# A Light-Chain-Rich Antibody Interface on an *Acidianus* Oxidoreductase

The most distinctive residue of this site is a phenylalanine on an exposed loop of the target, an oxidoreductase from the archaeon *Acidianus*. Both chains of the antibody Fv reach it: the light chain with two aromatic side chains of CDR-L3, the heavy chain with CDR-H1 and CDR-H3. The light chain also covers the strands and the helix beside that loop. Every structure and every change in binding described here comes from a prediction model, not from a laboratory measurement.

Target sequence: MELIITLEGSSENPNIKIGDQTITAKEAYNKGPLYAFYISIPHCILMITNEILNRENKAFDFKIVAKYKLKEDIAYFGNFVIDHIDIDIISNYDSEYLKNLIEIIKSQCPIYLSLSDKININYSST

Starting antibody, heavy then light chain: VH: EVKLLESGGGLVKPGGSLKLSCTASGITLSKYYLSWVRQIPEKRLEWVASISPDGTTDYPDSVAGRFTISRDNVRNILYLQMSSLRSEDTALYYCARGSSFQYWGQGTLVTVSS VL: DIVMTQAAFSNPVTLGTSASISCRSTKSLVNSYGATFLYWYLQKPGQSPQLLIYQLLFLNSGVPNRFSSSGSGTDFTLRISRVEAEDVGVYYCAQFFELPFTFGGGTKLEIK

Predicted structure:
């Protein structure tokens, strides 16, 4: 089972596609701690991406797709455990740039550094 | 591939008893939440029993005291012992695996008729 | 007991268009940390039910992402974009927020 979340637009308050709805990141954070957990991981990555692009005077035009894969049922009804999180960074920059960008993100994102054994980051060059 | 197969359904008179079995291939049942769900033809689904990995059982009031869910971990079989059967227990009985009923069998028909 | 309510039929749909199926609960299905204990199942003709959506947001393995759901506490919608012939069947919502677990009466999706 997996949850798919798509972030696009501004880095500060991106649009979040989750389930059948599109809401802003600020609206998503107001829905409680579970939504905050889902949003904060790709959102941190998006914000660090914007910082890197700004330092290089490059246009920020990025989309992030985050997929939360669940482990099978563990013990009790209604519980779940996230097995891993797949992040795909989607942009029109070339593959060599995106590959290097990902290495910088992995070195600078506190959320990634804290949870790296569960987070996989890939790219798609359009 | 996960497959679940129910058996033991049939025709029985009111007040009678049946024991349903659910066999599984491709998985070990002992690690999973297991359930029985019944469907009156062309009507709503009704949850009737669950057993957790640690052996805790739950039932709705409609069957509590009459139905018993159990599991044989060695033979990898789930059971539903039904007693004091009533006409309203007539349904197709499914076994389901997982806390969100991720896998379902094909069902076994129980008919309670005088 | 939490009662789950669905209309028995959806409006017939043309292949390739979107469909929506509504479900309502008599009690909020949102727990203290924000999880929604709302589940969607599809029963195709002559088949057993199959899980589509886990806890409002999670797609079961093998379910295409043209299926999605949304809701707020007591009002829920399953959306199917680009309906295909294989989507025909009865759609059930269910709550696993509290015992006894309960299902909606089912909504039949029909193709024009």
């Amino acid at each position: 089972m997996e949850l798919i979340i798509t972030l696009e637009g501004s880095s500060e308050n991106p649009n979040i596609k989750i389930g059948d709805q599109t809401i802003t990141a600020k609206e998503a954070y107001n829905k409680g701690p579970l939504y905050a957990f889902y949003i904060s991981i790709p959102h941190c990555i998006l914000m660090i991406t914007n910082e890197i692009l700004n330092r290089e005077n490059k246009a920020f035009d990025f989309k992030i797709v985050a997929k939360y894969k669940l482990k099978e049922d563990i013990a009790y009804f209604g519980n779940f455990v996230i097995d891993h999180i797949d992040i795909d960074i989607i942009s029109n920059y070339d593959s060599e740039y995106l590959k290097n960008l990902i290495e910088i993100i992995k070195s600078q994102c506190p959320i990634y550094l804290s949870l790296s054994d569960k987070i996989n980051i890939n790219y798609s060059s359009t | 591939e996960v497959k679940l197969l129910e058996s033991g359904g049939g025709l029985v008179k009111p007040g009678g008893s049946l024991k349903l079995s659910c066999t599984a291939s491709g998985i070990t049942l002992s690690k999973y939440y297991l359930s029985w769900v019944r469907q009156i033809p062309e009507k709503r689904l009704e949850w009737v029993a669950s057993i957790s990995p640690d052996g805790t059982t739950d039932y709705p009031d409609s069957v509590a005291g009459r139905f018993t869910i159990s599991r044989d971990n060695v033979r990898n079989i789930l059971y539903l012992q039904m007693s004091s059967l009533r006409s309203e227990d007539t349904a197709l009985y499914y076994c389901a695996r997982g806390s969100s009923f991720q896998y379902w069998g094909q069902g076994t028909l129980v008919t309670v008729s005088s | 007991d939490i009662v789950m309510t669905q209309a028995a039929f959806s409006n017939p749909v043309t292949l390739g268009t979107s469909a929506s199926i509504s479900c309502r609960s008599t009690k909020s299905l949102v727990n203290s940390y924000g999880a929604t204990f709302l589940y969607w199942y599809l029963q195709k003709p002559g088949q057993s039910p199959q899980l589509l959506i886990y806890q409002l947001l999670f797609l079961n393995s093998g379910v295409p992402n043209r299926f999605s759901s949304s809701g707020s506490g007591t009002d829920f919608t399953l959306r199917i974009s680009r309906v295909e012939a294989e989507d025909v069947g009865v759609y059930y919502c269910a709550q696993f927020f509290e015992l006894p677990f309960t299902f909606g009466g089912g909504t039949k999706l029909e193709i024009k």

Residues are numbered sequentially along each chain. The phenylalanine is target F77. Around it lie target I74, G78 and N79 on the loop, M1 to L3, L70, E72 and F80 on strands, and K31 to Y35 at the start of a helix. The starting design is the first template, and each step changes the best design so far.

## The F77 loop

The first step makes the light-chain mutation F101Y in CDR-L3. Predicted affinity holds level, and the template stays as it was. Light F101 lies against target F77, and tyrosine keeps that contact. The likely reason is that both side chains offer an aromatic ring, so the added hydroxyl changes little.

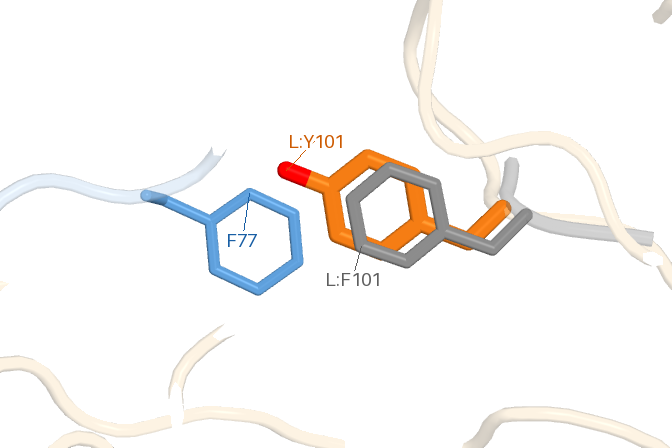
Light F101Y beside target F77, with the old side chain in gray, the new one in orange and the target in blue. The close-ups each come from a single predicted structure, whose polar contacts are dashed; some don't hold up in repeat predictions, and the text doesn't count them.

The next step pairs heavy S99Q in CDR-H3 with light Y33R in CDR-L1. The pair scores level with the template, which is kept. Heavy S99 touches target F77 and hydrogen-bonds to D73; glutamine does both and also reaches the backbone of G78 and N79. Light R33 still lies on target L34, adds P33, and keeps the backbone pairing with L34. Elsewhere, light Y54 and Q55 lose hydrogen bonds to the same loop, so gains and losses may offset each other.

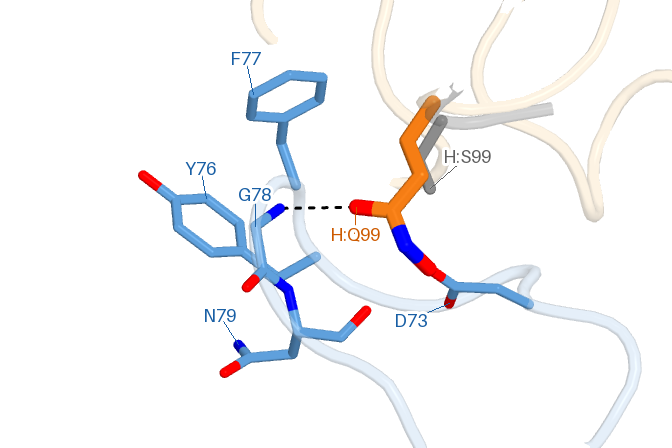
Heavy S99Q near target D73, Y76, F77, G78 and N79.

## Where the light chain meets the helix

Light L57Y changes a CDR-L2 residue facing the target's helix. Predicted affinity rises, and the mutation is carried into the template. Leucine already sits against target L3, I18 and Y35. Tyrosine keeps all three, adds G19 and hydrogen-bonds to K31. A larger aromatic side chain with a polar end plausibly suits this mixed surface, though this step cannot separate the ring from the hydroxyl.

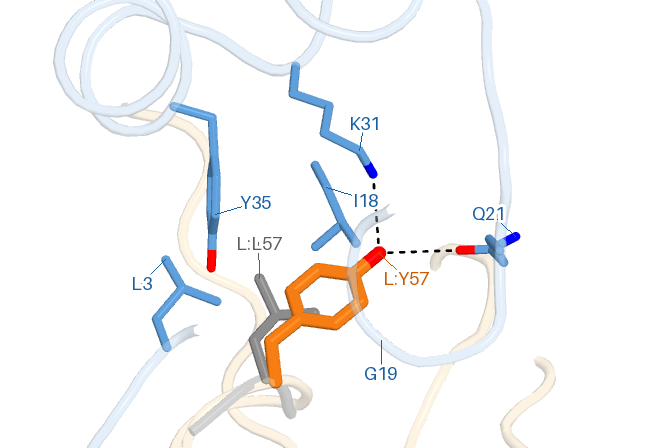
Light L57Y among target L3, I18, G19, Q21, K31 and Y35.

On the new template, heavy K31V in CDR-H1 comes together with light Y33V in CDR-L1. The outcome is again a near tie, and neither mutation is carried forward. Heavy V31 still rests on target I74, as the lysine does. Light V33 trades contact with target L34's side for contact with P33, while the backbone hydrogen bond to L34 survives. That shared backbone bond may be why light position 33 tolerates such different side chains.

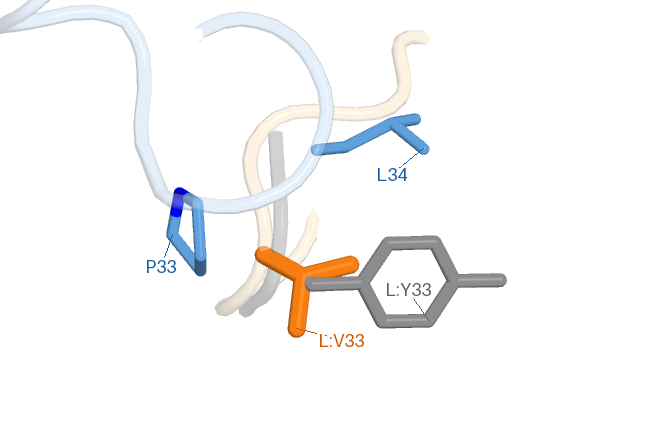
Light Y33V near target P33 and L34.

Light G34R then places a long, charged side chain at the neighboring CDR-L1 position. Predicted affinity falls steeply, and the template is unchanged. The glycine makes only slight contact with target K31 and Y35. With arginine there, the model no longer settles on a placement it trusts, so no new contacts can be read. A plausible reason is that the large side chain has too little room.

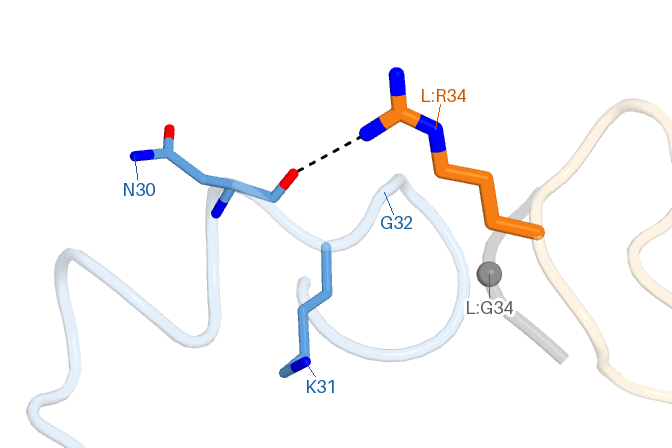
Light G34R near target N30, K31 and G32.

Position 34 changes again, this time as light G34I combined with light Y57F. The pair scores far below the template and is dropped. The whole predicted pose shifts. Light I34 makes only slight contact with target L34, and light Y33 loses both its contact and its backbone bond there. Light F57 touches target K31 and Y35 but gives up L3, I18, G19 and the hydrogen bond to K31. Bulk at position 34 is a reasonable suspect, but this step alone does not divide the blame.

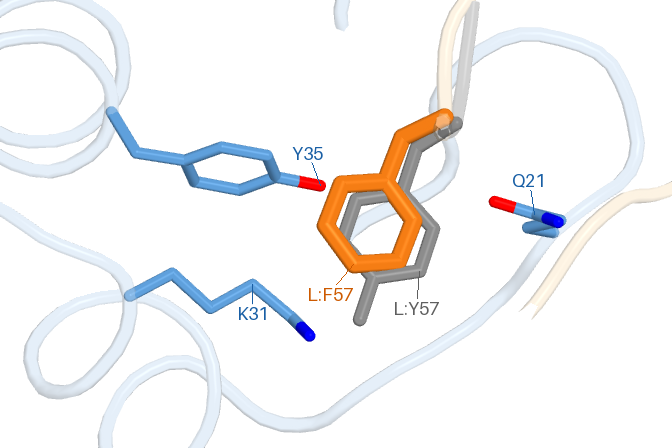
Light Y57F near target Q21, K31 and Y35, with the old binder laid onto the new pose.

## CDR-L3 and CDR-H3 around F77 and E72

Light F101V returns to the CDR-L3 residue that lies on target F77. Predicted affinity falls, and the phenylalanine stays. Valine still touches F77, and heavy S99 even gains hydrogen bonds to the backbone of G78 and N79. The contact survives in name, but valine is smaller and has no ring, which probably makes it a poorer partner for a phenylalanine.

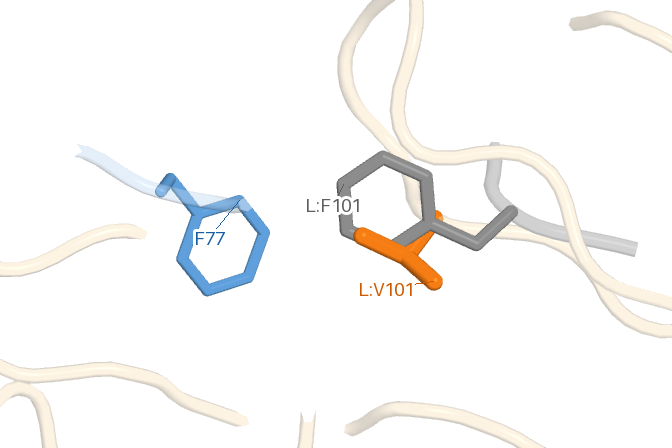
Light F101V beside target F77.

Heavy G98V adds a small hydrophobic side chain in CDR-H3. It scores about level with the template, which does not change. The glycine only grazes target E72, and the valine only grazes F77. Light S61 loses a hydrogen bond to the backbone of target M1, with no clear effect on the prediction. A side chain that meets so little of the target has little to offer.

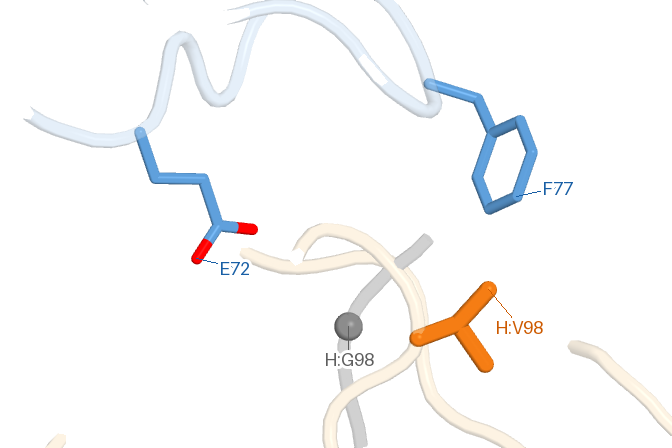
Heavy G98V near target E72 and F77.

## CDR-L2 across the strands

Light F58I swaps an aromatic residue for a smaller, branched one in CDR-L2. It scores above the template and is carried forward. Phenylalanine lies over target E2, L3, Y38 and L70; isoleucine keeps E2, L3 and L70, leaves Y38 and picks up M1. Heavy S99 now hydrogen-bonds to target E72, while heavy R97 loses its salt bridge there. Isoleucine may simply fit this hydrophobic patch more closely, but the contacts alone do not settle the matter.

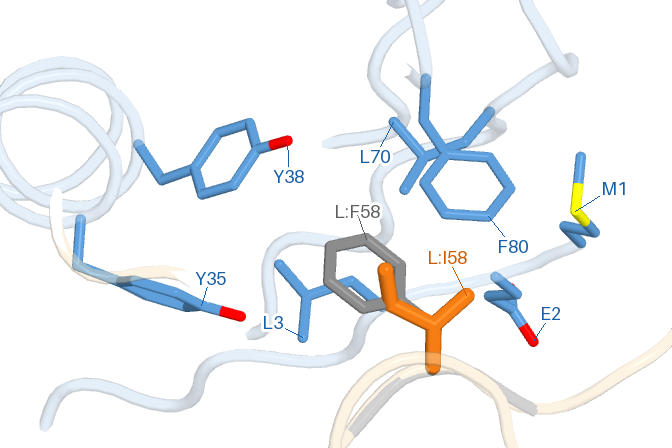
Light F58I over target M1, E2, L3, Y35, Y38, L70 and F80.

Two more light-chain mutations arrive together: Y54S, in the framework next to CDR-L2, and L59M, within the loop. Predicted affinity rises, and both enter the template. Light Y54 touches target M1 and F80; serine keeps only F80. Light M59 retains the backbone hydrogen bonds to target E2 that leucine makes. Heavy Q102 regains contact with M1, and light F37 with G78. The contacts do not show which mutation brings the gain.

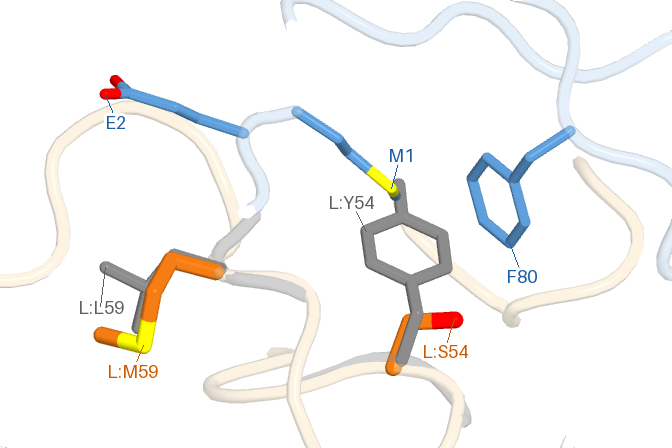
Light Y54S and L59M near target M1, E2 and F80.

## Glycine and alanine at the loop edges

Heavy G98Y is paired with light A35M in CDR-L1. The pair scores below the template and goes no further. Heavy Y98 now lies on target F77 and light M35 on L34, where the original residues make little contact. In exchange, heavy S99 loses its hydrogen bond to the backbone of G78, heavy Q102 leaves M1 and light F37 leaves G78. Larger side chains may disturb their neighbors here, but the two mutations cannot be told apart.

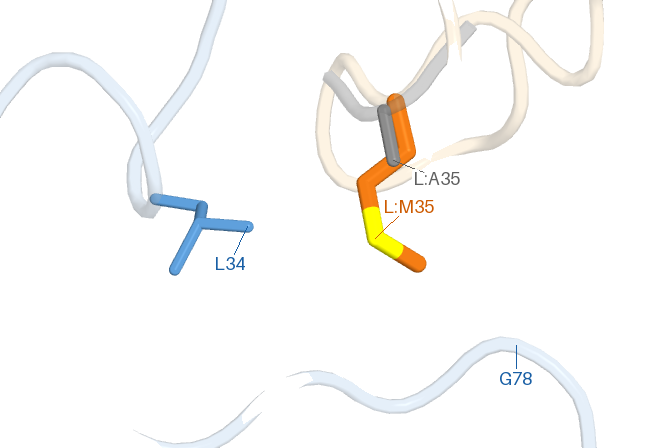
Light A35M near target L34 and G78.

## CDR-L2 revisited

Light Y57F is now made alone, removing only the tyrosine's hydroxyl. Predicted affinity is essentially unchanged, and tyrosine remains in the template. It hydrogen-bonds to target Q21 and K31; phenylalanine loses both bonds but stays against I18, G19 and Y35 and adds contact with Q21. The aromatic ring therefore seems to matter more than the hydroxyl.

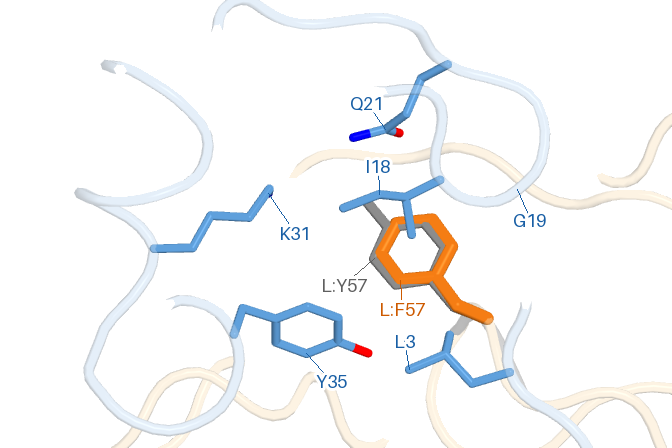
Light Y57F among target L3, I18, G19, Q21, K31 and Y35.

Light M59L restores leucine while leaving serine at position 54. The result is a near tie, and methionine is kept. Either residue pairs with target E2 through its backbone, which fits the indifference to the side chain. It also suggests that Y54S accounts for most of the earlier joint gain.

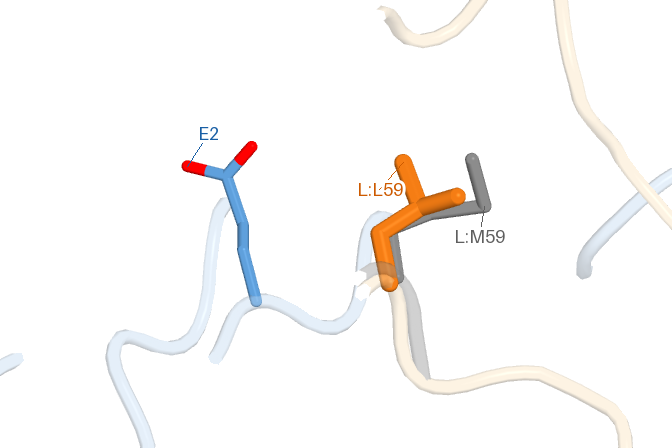
Light M59L beside target E2.

## The aromatic pair and its surroundings

Light F96Y alters the other CDR-L3 phenylalanine on target F77. It scores level with the template, which stands. Tyrosine keeps the contact with F77, and, as at light position 101, the retained ring is the likely reason for the small effect.

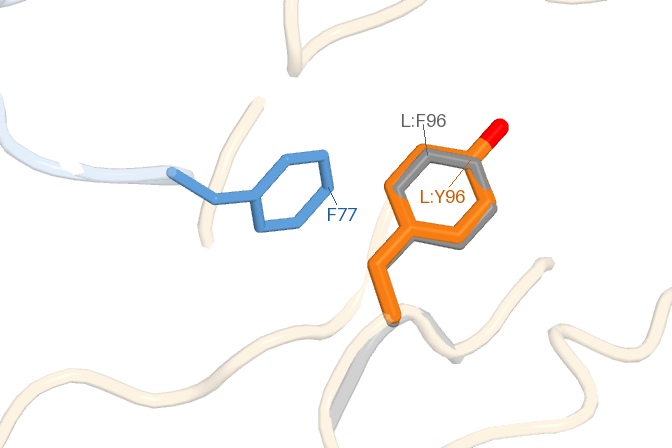
Light F96Y beside target F77.

Heavy G98S puts a small polar side chain in CDR-H3. Predicted affinity barely moves, and glycine stays. Serine hydrogen-bonds to target E72, which the glycine only grazes. Heavy S99 and S100 already bond to that glutamate in the template, so one more bond may be redundant.

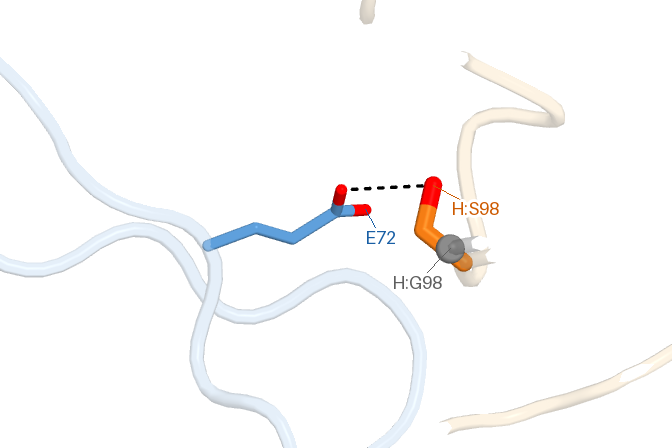
Heavy G98S near target E72.

Light S54N is combined with light F96L. The pair scores below the template and is not adopted. Light N54 reaches target M1 as well as F80, and L96 still touches F77. Extra contact at position 54 does not rescue the pair. Loss of the ring at position 96 is a plausible cause, but the larger side chain at 54 is not cleared.

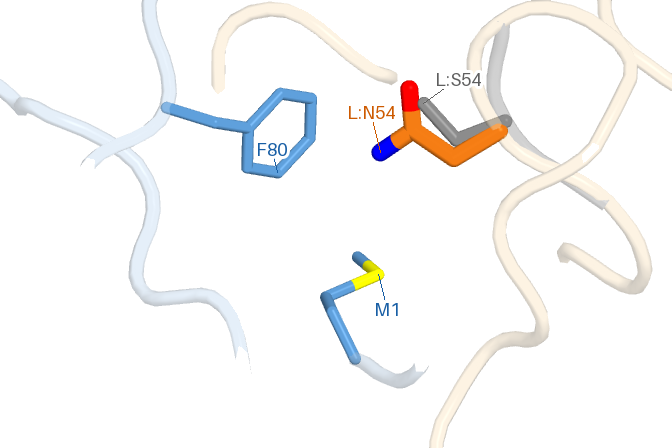
Light S54N near target M1 and F80.

## The best design

The overall best is the template that emerges from the Y54S and L59M step. It carries light Y54S, L57Y, F58I and L59M, with the heavy chain as it began, and its predicted affinity is far above that of the starting antibody.

Final design, heavy then light chain: VH: EVKLLESGGGLVKPGGSLKLSCTASGITLSKYYLSWVRQIPEKRLEWVASISPDGTTDYPDSVAGRFTISRDNVRNILYLQMSSLRSEDTALYYCARGSSFQYWGQGTLVTVSS VL: DIVMTQAAFSNPVTLGTSASISCRSTKSLVNSYGATFLYWYLQKPGQSPQLLISQLYIMNSGVPNRFSSSGSGTDFTLRISRVEAEDVGVYYCAQFFELPFTFGGGTKLEIK

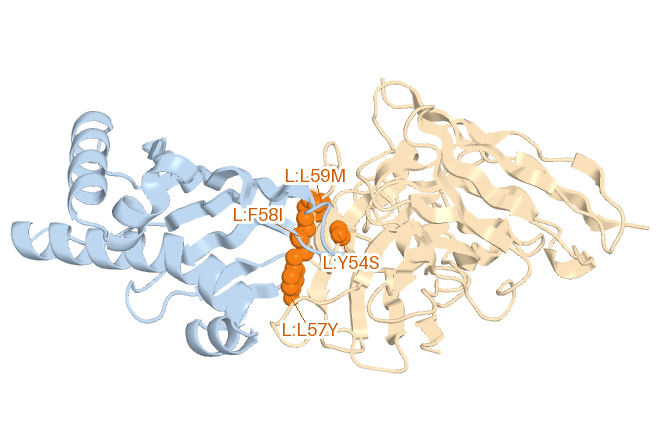
The whole final complex, with the target in pale blue, the binder in pale orange and the side chains that differ from the start as orange spheres.

## What this target wants from a binder

The predictions favor a light chain that fits closely over the strands and helix, with aromatic residues gathered on target F77. At light 101, phenylalanine and tyrosine score alike and valine falls, so a ring is the safer choice. Light 96 accepts either aromatic too; leucine appears only in a losing pair, so its cost is likely but unproven.

CDR-L2 is where predicted affinity improves. Light 57 favors a large aromatic side chain against target I18, G19 and Y35, and its hydroxyl looks optional. Light 58 favors isoleucine over phenylalanine on the hydrophobic patch that includes M1 and L70. At light 54, serine probably improves on tyrosine, while asparagine is doubtful because it was tried only alongside F96L. Light 59 works mainly through its backbone, and leucine and methionine serve equally.

The clearest thing to avoid is a side chain at light G34. Arginine alone brings a steep predicted loss, and isoleucine does so together with Y57F, a mutation that is neutral by itself on a later template. Heavy G98 tolerates valine and serine without benefit, and tyrosine there is suspect only as part of a pair with light A35M. Light 33 accepts varied side chains while its backbone bond to target L34 holds. Throughout, added contacts are a weak guide: several mutations gain them and still score no better.